# Fitting a minibinder to the N-terminal domain of GRV2/DNAJC13

The surface this binder covers is mostly beta strands, with a short helix and some loops. It offers exposed backbone for hydrogen bonding, nonpolar and aromatic side chains, and scattered charges. It belongs to a DnaJ homologue subfamily C GRV2/DNAJC13 N-terminal domain-containing protein from Protostomia.

Target sequence: MAALKENIDAACYFITKHSWKGKYKRIFSVGTHGITTYNPANMEVTNQWPYSEFVGIIPNVKAPANNEFIITMKKGGKKTESMKFSTDHRADLLTEALKFRNYFADASHAAKRFNAYKYHWSENRVPVILEVNQGSLDQIDPHSNRVLCSYSYKDMEGLSLVREKVK

Starting minibinder, 88 residues: MYVVITFPPDFQGNYIDEEYAKLDGKGGIVRYRTEDGKVKNAVVFPLPNEEEAREFAEEIRELARKKAGKNLSLTFFDEDELRRRVLQ

Co-folded model of the target and the binder:
Amino acid sequence: MAALKENIDAACYFITKHSWKGKYKRIFSVGTHGITTYNPANMEVTNQWPYSEFVGIIPNVKAPANNEFIITMKKGGKKTESMKFSTDHRADLLTEALKFRNYFADASHAAKRFNAYKYHWSENRVPVILEVNQGSLDQIDPHSNRVLCSYSYKDMEGLSLVREKVK
Amino acid sequence: MYVVITFPPDFQGNYIDEEYAKLDGKGGIVRYRTEDGKVKNAVVFPLPNEEEAREFAEEIRELARKKAGKNLSLTFFDEDELRRRVLQ
Repeated sequence: MAALKENIDAACYFITKHSWKGKYKRIFSVGTHGITTYNPANMEVTNQWPYSEFVGIIPNVKAPANNEFIITMKKGGKKTESMKFSTDHRADLLTEALKFRNYFADASHAAKRFNAYKYHWSENRVPVILEVNQGSLDQIDPHSNRVLCSYSYKDMEGLSLVREKVK
Repeated sequence: MYVVITFPPDFQGNYIDEEYAKLDGKGGIVRYRTEDGKVKNAVVFPLPNEEEAREFAEEIRELARKKAGKNLSLTFFDEDELRRRVLQ
């Protein structure tokens, strides 16, 4: 059993928080203990979520600008809440957050990685890494180590093994 | 060996890297007819061999049960049947 460690912020991104009252500049920090946002003017904490409260993080595909993402967390014993942000570094931010959640969140479950391909039978197979982790199935680019697509377990309805034809 | 994961018919995936989704053409999600005739969405992943495909599928089953309360049945069929099930 590892001792609890003080949070260490590892990657920081300038973001804009989108709320009903307006847009606010923030710093979004991916740390060893969780996600923290700060007021950049004085570095005061504006939000802090341990990874135990972190439900997910996804791009907001409905926004006209391709820079928005939604973080979802659970509050107390009742319901999930979401916050909307934007950044010029969305893919990097989302990748880092998912990787840190996986690495630091649930010590009882280690992620497993599998070499695979993305399939479409009219096109060349593209190599990917499939990572089954505590929050999702993540499809990862083996060269950049960037998360390409994330699949939530709650959306899965069926699972099949299919034997290829022997030539 | 392929592993097929099915999703609701309106599922679009959570694309983190938009350029990869464009390069893959359709994000890899296909229209898929289940054995009972319903149309859904699916992703198909080739893995190198049966041992790794089975291990991957069992890990998915475990996490779906533990994290989402879903008991996914693991079914088996061949490539000819897969080609019949994938629409387009």

The structures and every effect on binding described here are computational predictions, with nothing measured. Each step alters the baseline, the best design so far, and its changes carry forward only if it ranks better. All changes are in the binder.

1. What does A57V+I60F+A68M do in the binder's second helix? A57 touches target L159, I60 sits among target V132, L137, M156 and L159, and A68 meets target Y153 and K154. The design ranks level with the baseline. V57 shifts to target L161, F60 trades L137 for Y153, and M68 adds G135. The patch seems to accommodate larger nonpolar side chains without rewarding them.

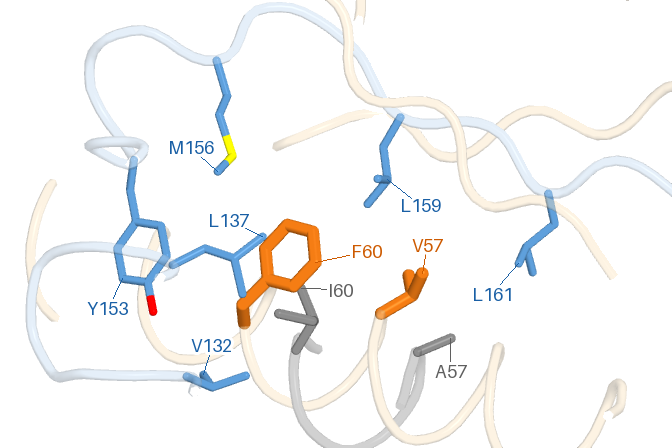
Binder changes I60F and A57V near target V132, L137, Y153, M156, L159 and L161, with old side chains gray, new ones orange and target residues blue. Here and below, any dashes link polar atoms that lie close in one sampled model; the text goes by what most predictions agree on, which may be fewer bonds.

2. How does M1E+R54Q+E55I fare? M1, in the first strand, lies along target L161, V162 and R163. In the second helix, R54 touches target L161, while E55 meets F114 and forms a salt bridge with K112. Predicted binding is essentially unchanged. E1 retains only V162, Q54 keeps L161, and I55 keeps F114 without the bridge. The lost contacts may be too peripheral to matter.

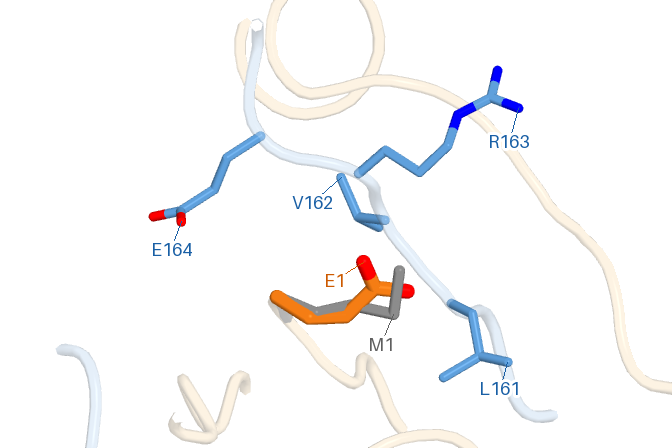
Binder M1E beside target L161, V162, R163 and E164.

3. What comes of L63Y? This second-helix leucine rests against target H109, V132 and Y153. The variant scores about even with the baseline. Tyrosine keeps those neighbors, hydrogen bonds to H109 and reaches target N133 and Q134. The new bond may merely replace one with water.

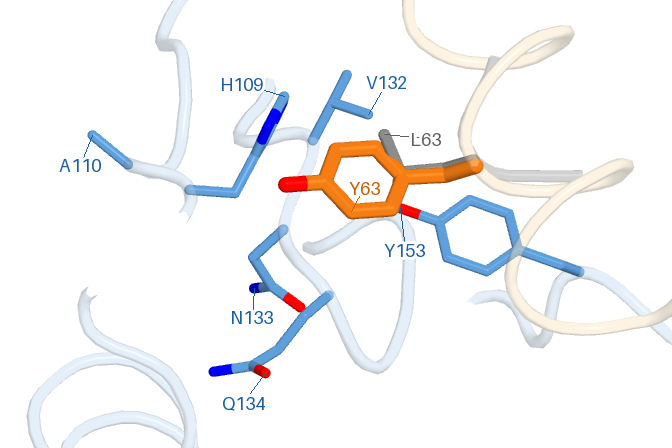
Binder L63Y among target H109, A110, V132, N133, Q134 and Y153.

4. Does F77Y make a difference? In the fourth strand, F77 lies against target S160 and V162 and makes backbone hydrogen bonds with L161 and R163. Computed binding holds steady. Tyrosine reproduces these contacts, and its hydroxyl finds no target partner, which probably explains the tie.

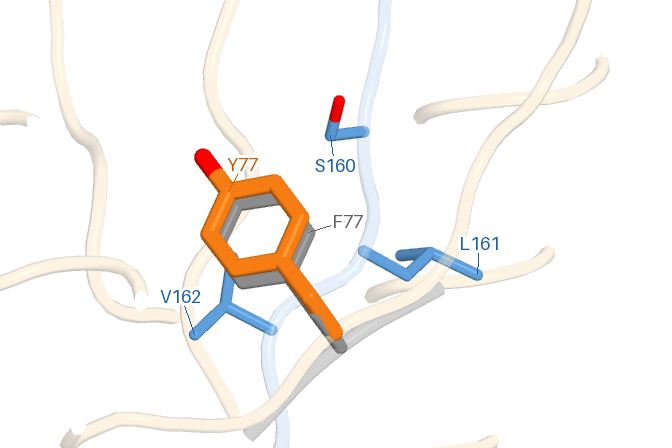
Binder F77Y next to target S160, L161 and V162.

5. What about K26M, in the loop after the first helix? The lysine only grazes target H120. The ranking hardly moves. Methionine settles more fully against the histidine, but this contact at the rim apparently counts for little.

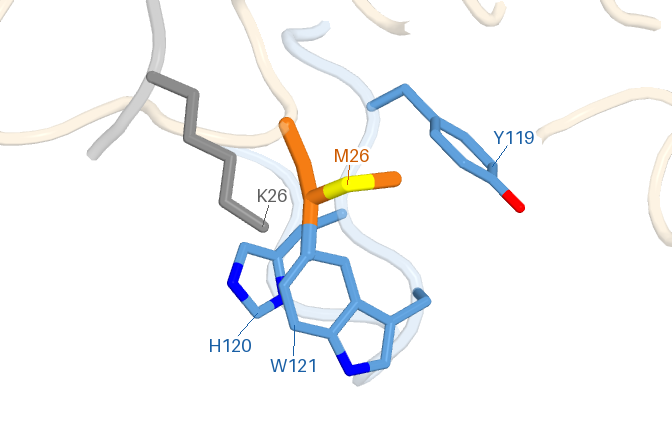
Binder K26M near target Y119, H120 and W121, with the old binder overlaid on the new pose.

6. How does the second helix respond to E59T? The glutamate lies against target K112 and V132. Predicted binding stays about where it was. The shorter threonine keeps V132 and loses K112, suggesting that a negative charge near that lysine is optional.

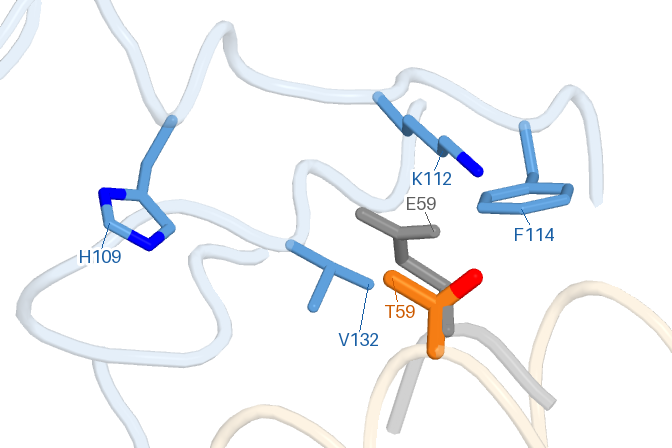
Binder E59T with target H109, K112, F114 and V132.

7. What happens with L47M? This third-strand leucine nestles against target F114 and A116. The design ranks alongside the baseline. Methionine touches the same residues, although binder E55 loses its contacts with target K112 and F114. One sizable nonpolar side chain seems able to stand in for another here.

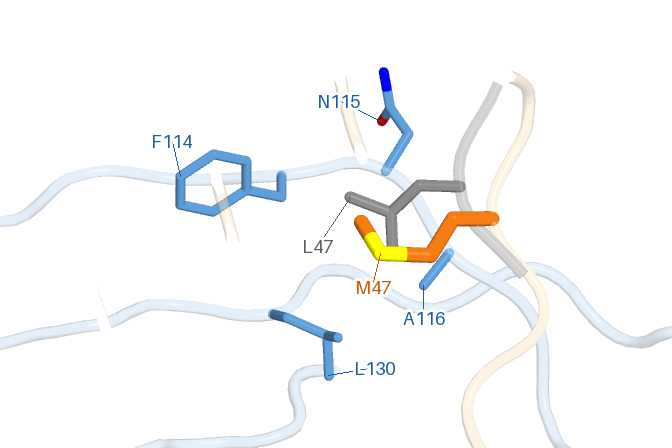
Binder L47M facing target F114, N115, A116 and L130.

8. Where does V44I+K67S+E79R land? Third-strand V44 touches target Y119, and second-helix K67 touches target Q134. E79, in the third helix, bonds to the backbone of target R163 and K165 and lies against E164. There is no clear shift in computed binding. I44 adds a backbone hydrogen bond with Y119, and S67 bonds to the backbone of Q134. R79 forms a salt bridge with E164 but lets go of K165, so gains and losses may cancel.

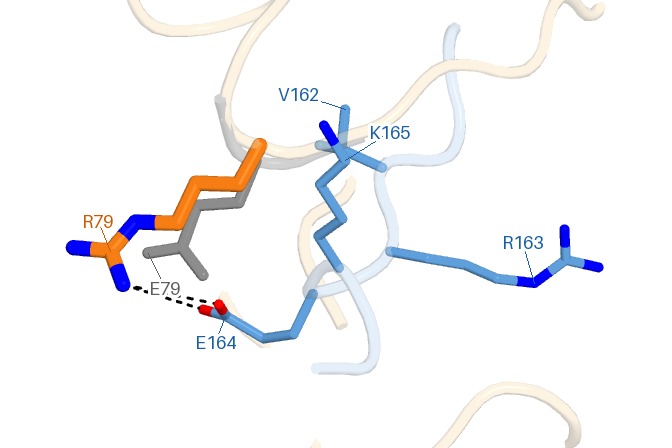
Binder E79R beside target V162, R163, E164 and K165.

9. What is the effect of Y15V+P46L+L63M? Y15, in a loop, touches target C149. Third-strand P46 contacts target Y117, Y119 and R125, with a backbone bond to Y117, and L63 meets target H109, V132 and Y153. The result scores much like the baseline. V15 only brushes the target, L46 keeps the backbone bond and R125 while reaching E164, and M63 adds Q134. The preserved backbone bond may help the interface absorb these changes.

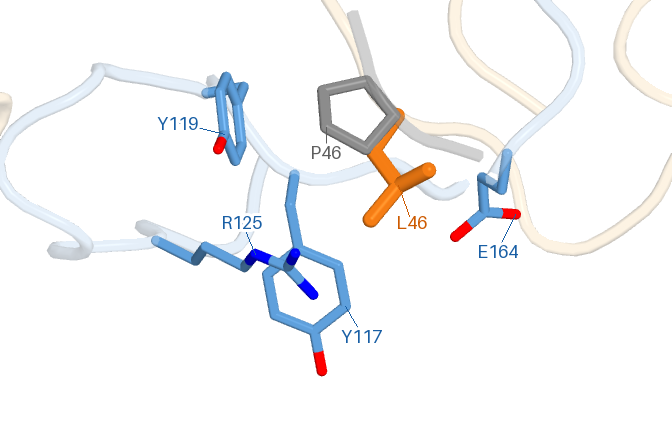
Binder P46L near target Y117, Y119, R125 and E164.

10. How does E59Q compare? The baseline still has glutamate here, next to target K112 and V132. Predicted binding is neither stronger nor weaker. Glutamine keeps both contacts without the charge, supporting the inference from step 6 that this position need not be acidic.

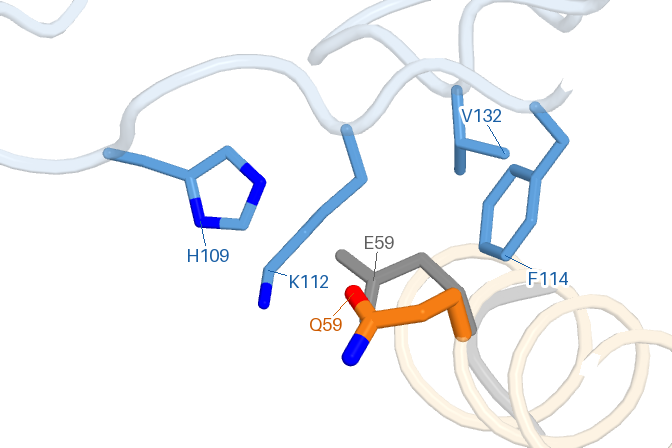
Binder E59Q with target H109, K112, F114 and V132.

11. What follows from E55K+E59D+K70H? E55 pairs with target K112 and touches F114, while E59 meets K112 and V132. K70, in a loop, hydrogen bonds to the backbone of target K154 and M156. The ranking is again about even. K55 keeps only F114, D59 takes over the salt bridge to K112, and H70 retains the bond to M156. The relocated bridge may compensate for the lost one, though step 2 also gives up the original without an evident cost.

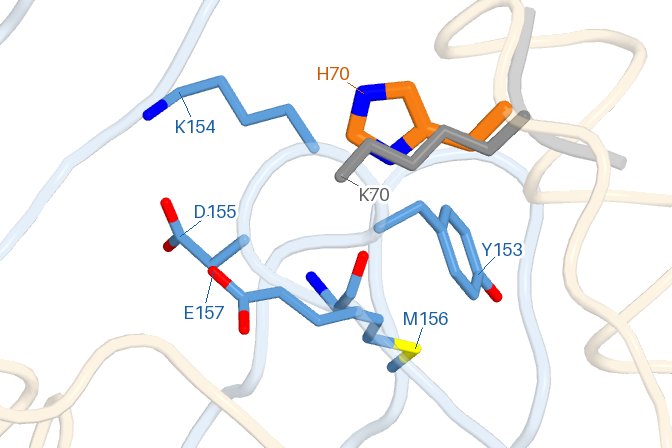
Binder K70H alongside target Y153, K154, D155, M156 and E157.

12. What does Y2F+F7D+Y15F bring? In the first strand, Y2 hydrogen bonds to target R125, pairs its backbone with V162 and touches E164, while F7 rests on target Y151, D155 and M156. Y15 meets target C149. Computed binding barely budges. F2 loses the bond to R125, F15 keeps C149, and D7 makes only glancing contact. Replacing an aromatic ring with a charge near acidic target residues looks costly, and the contacts do not explain why it is tolerated.

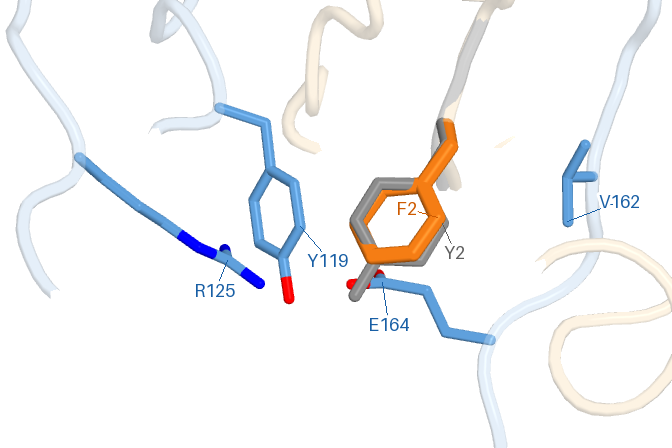
Binder Y2F near target Y119, R125, V162 and E164.

13. What does T6R do in the first strand? The threonine pairs with the backbone of target E157 and G158, with a further hydrogen bond to the G158 backbone. The change is predicted to strengthen binding, and this design becomes the baseline. Arginine preserves the pairing, lies along target G158 and L159, and hydrogen bonds to S160 and the L159 backbone. Its length probably lets it cover the exposed strand while delivering hydrogen bond donors beyond threonine's reach.

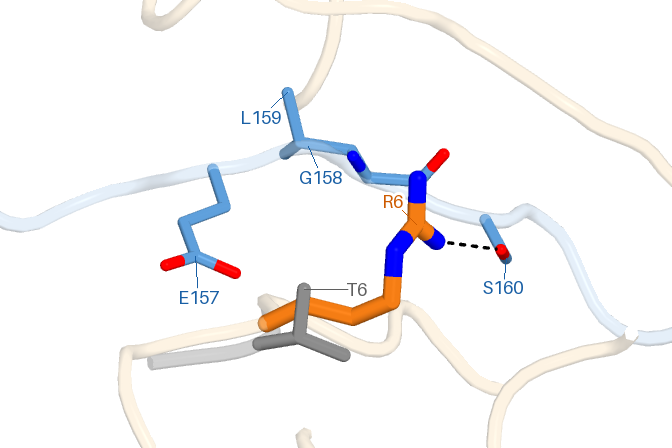
Binder T6R along target E157, G158, L159 and S160.

14. How does Y2L+I16K+L82F fare on top of T6R? Y2 bonds to target R125 and contacts V162 and E164. In the current baseline, loop residue I16 touches target L94, L98 and V147 and pairs with the L148 backbone, while third-helix L82 meets target V162. The design scores above the baseline and replaces it. L2 loses the bond to R125, and F82 stays on V162. K16 leaves L94 and L98 but keeps its backbone pairing, lying against V147 and L148. Elsewhere, binder V3, V30 and F45 gain contacts with target L161, Y119 and Q139, respectively. The interface may settle more snugly, but no single change can be given the credit.

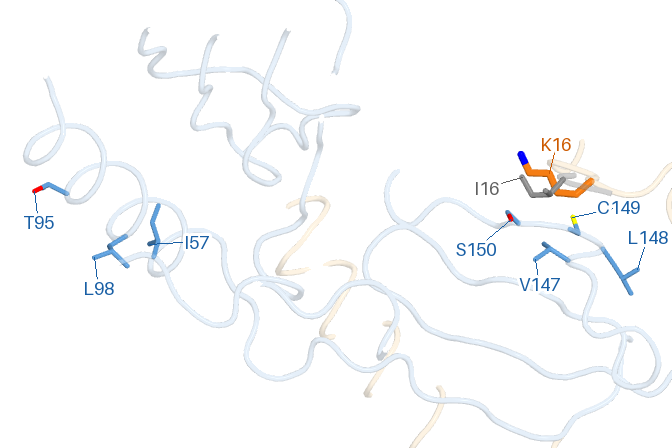
Binder I16K with target I57, T95, L98, V147, L148, C149 and S150.

15. What happens with L47G? The third-strand leucine still sits against target F114 and A116. Predicted binding is weaker, so leucine stays. Glycine loses both contacts and only skims target Y117, although binder P48 now touches A116. Since methionine is tolerated in step 7, the likely requirement is a side chain that covers this nonpolar patch. Glycine's flexibility may also loosen the strand.

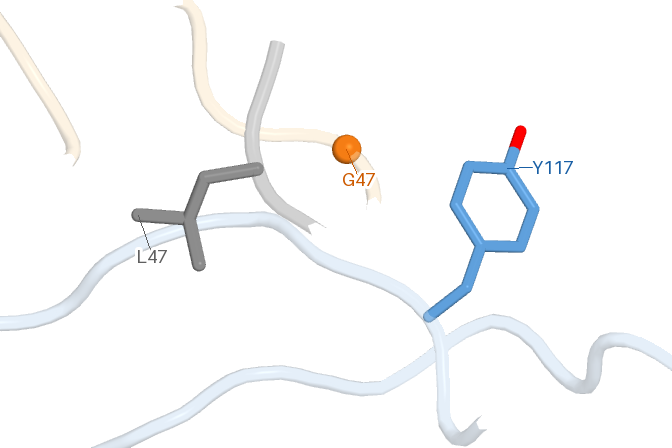
Binder L47G near target Y117, with the old binder overlaid on the new pose.

The best design overall comes from step 14 and carries Y2L+T6R+I16K+L82F. It ranks far better than the starting design, and its interface is predicted with confidence.

Final sequence: MLVVIRFPPDFQGNYKDEEYAKLDGKGGIVRYRTEDGKVKNAVVFPLPNEEEAREFAEEIRELARKKAGKNLSLTFFDEDEFRRRVLQ

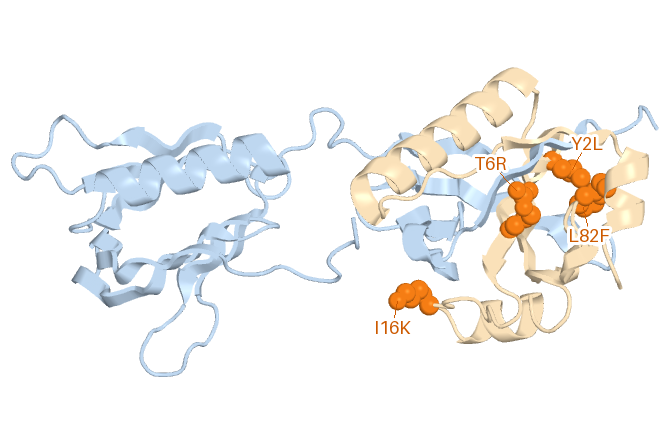
The whole final complex, with the target pale blue, the binder pale orange and side chains that differ from the start shown as orange spheres.

So what does this target want? The predictions favor extensive backbone pairing. Binder positions 2, 4, 6, 73, 75, 77 and 79 bond along target E157 to R163, positions 44 and 46 pair with target Y119 and Y117, and positions 14 and 16 with target S150 and L148. Arginine at binder position 6, reaching target L159 and S160, is the one change shown to improve the ranking by itself. L2, K16 and F82 are favored as a set.

The models also favor nonpolar cover. Binder position 47 needs a side chain such as leucine or methionine over target F114 and A116, and glycine is the choice to avoid there. Binder F45, F56 and I60 cover the patch formed by target L130, V132, L137, M156 and L159, though F45 and F56 are never varied. Binder positions 26, 55, 59 and 63 accept varied chemistry, and the extra bulk or polar contacts tried there bring no predicted gain.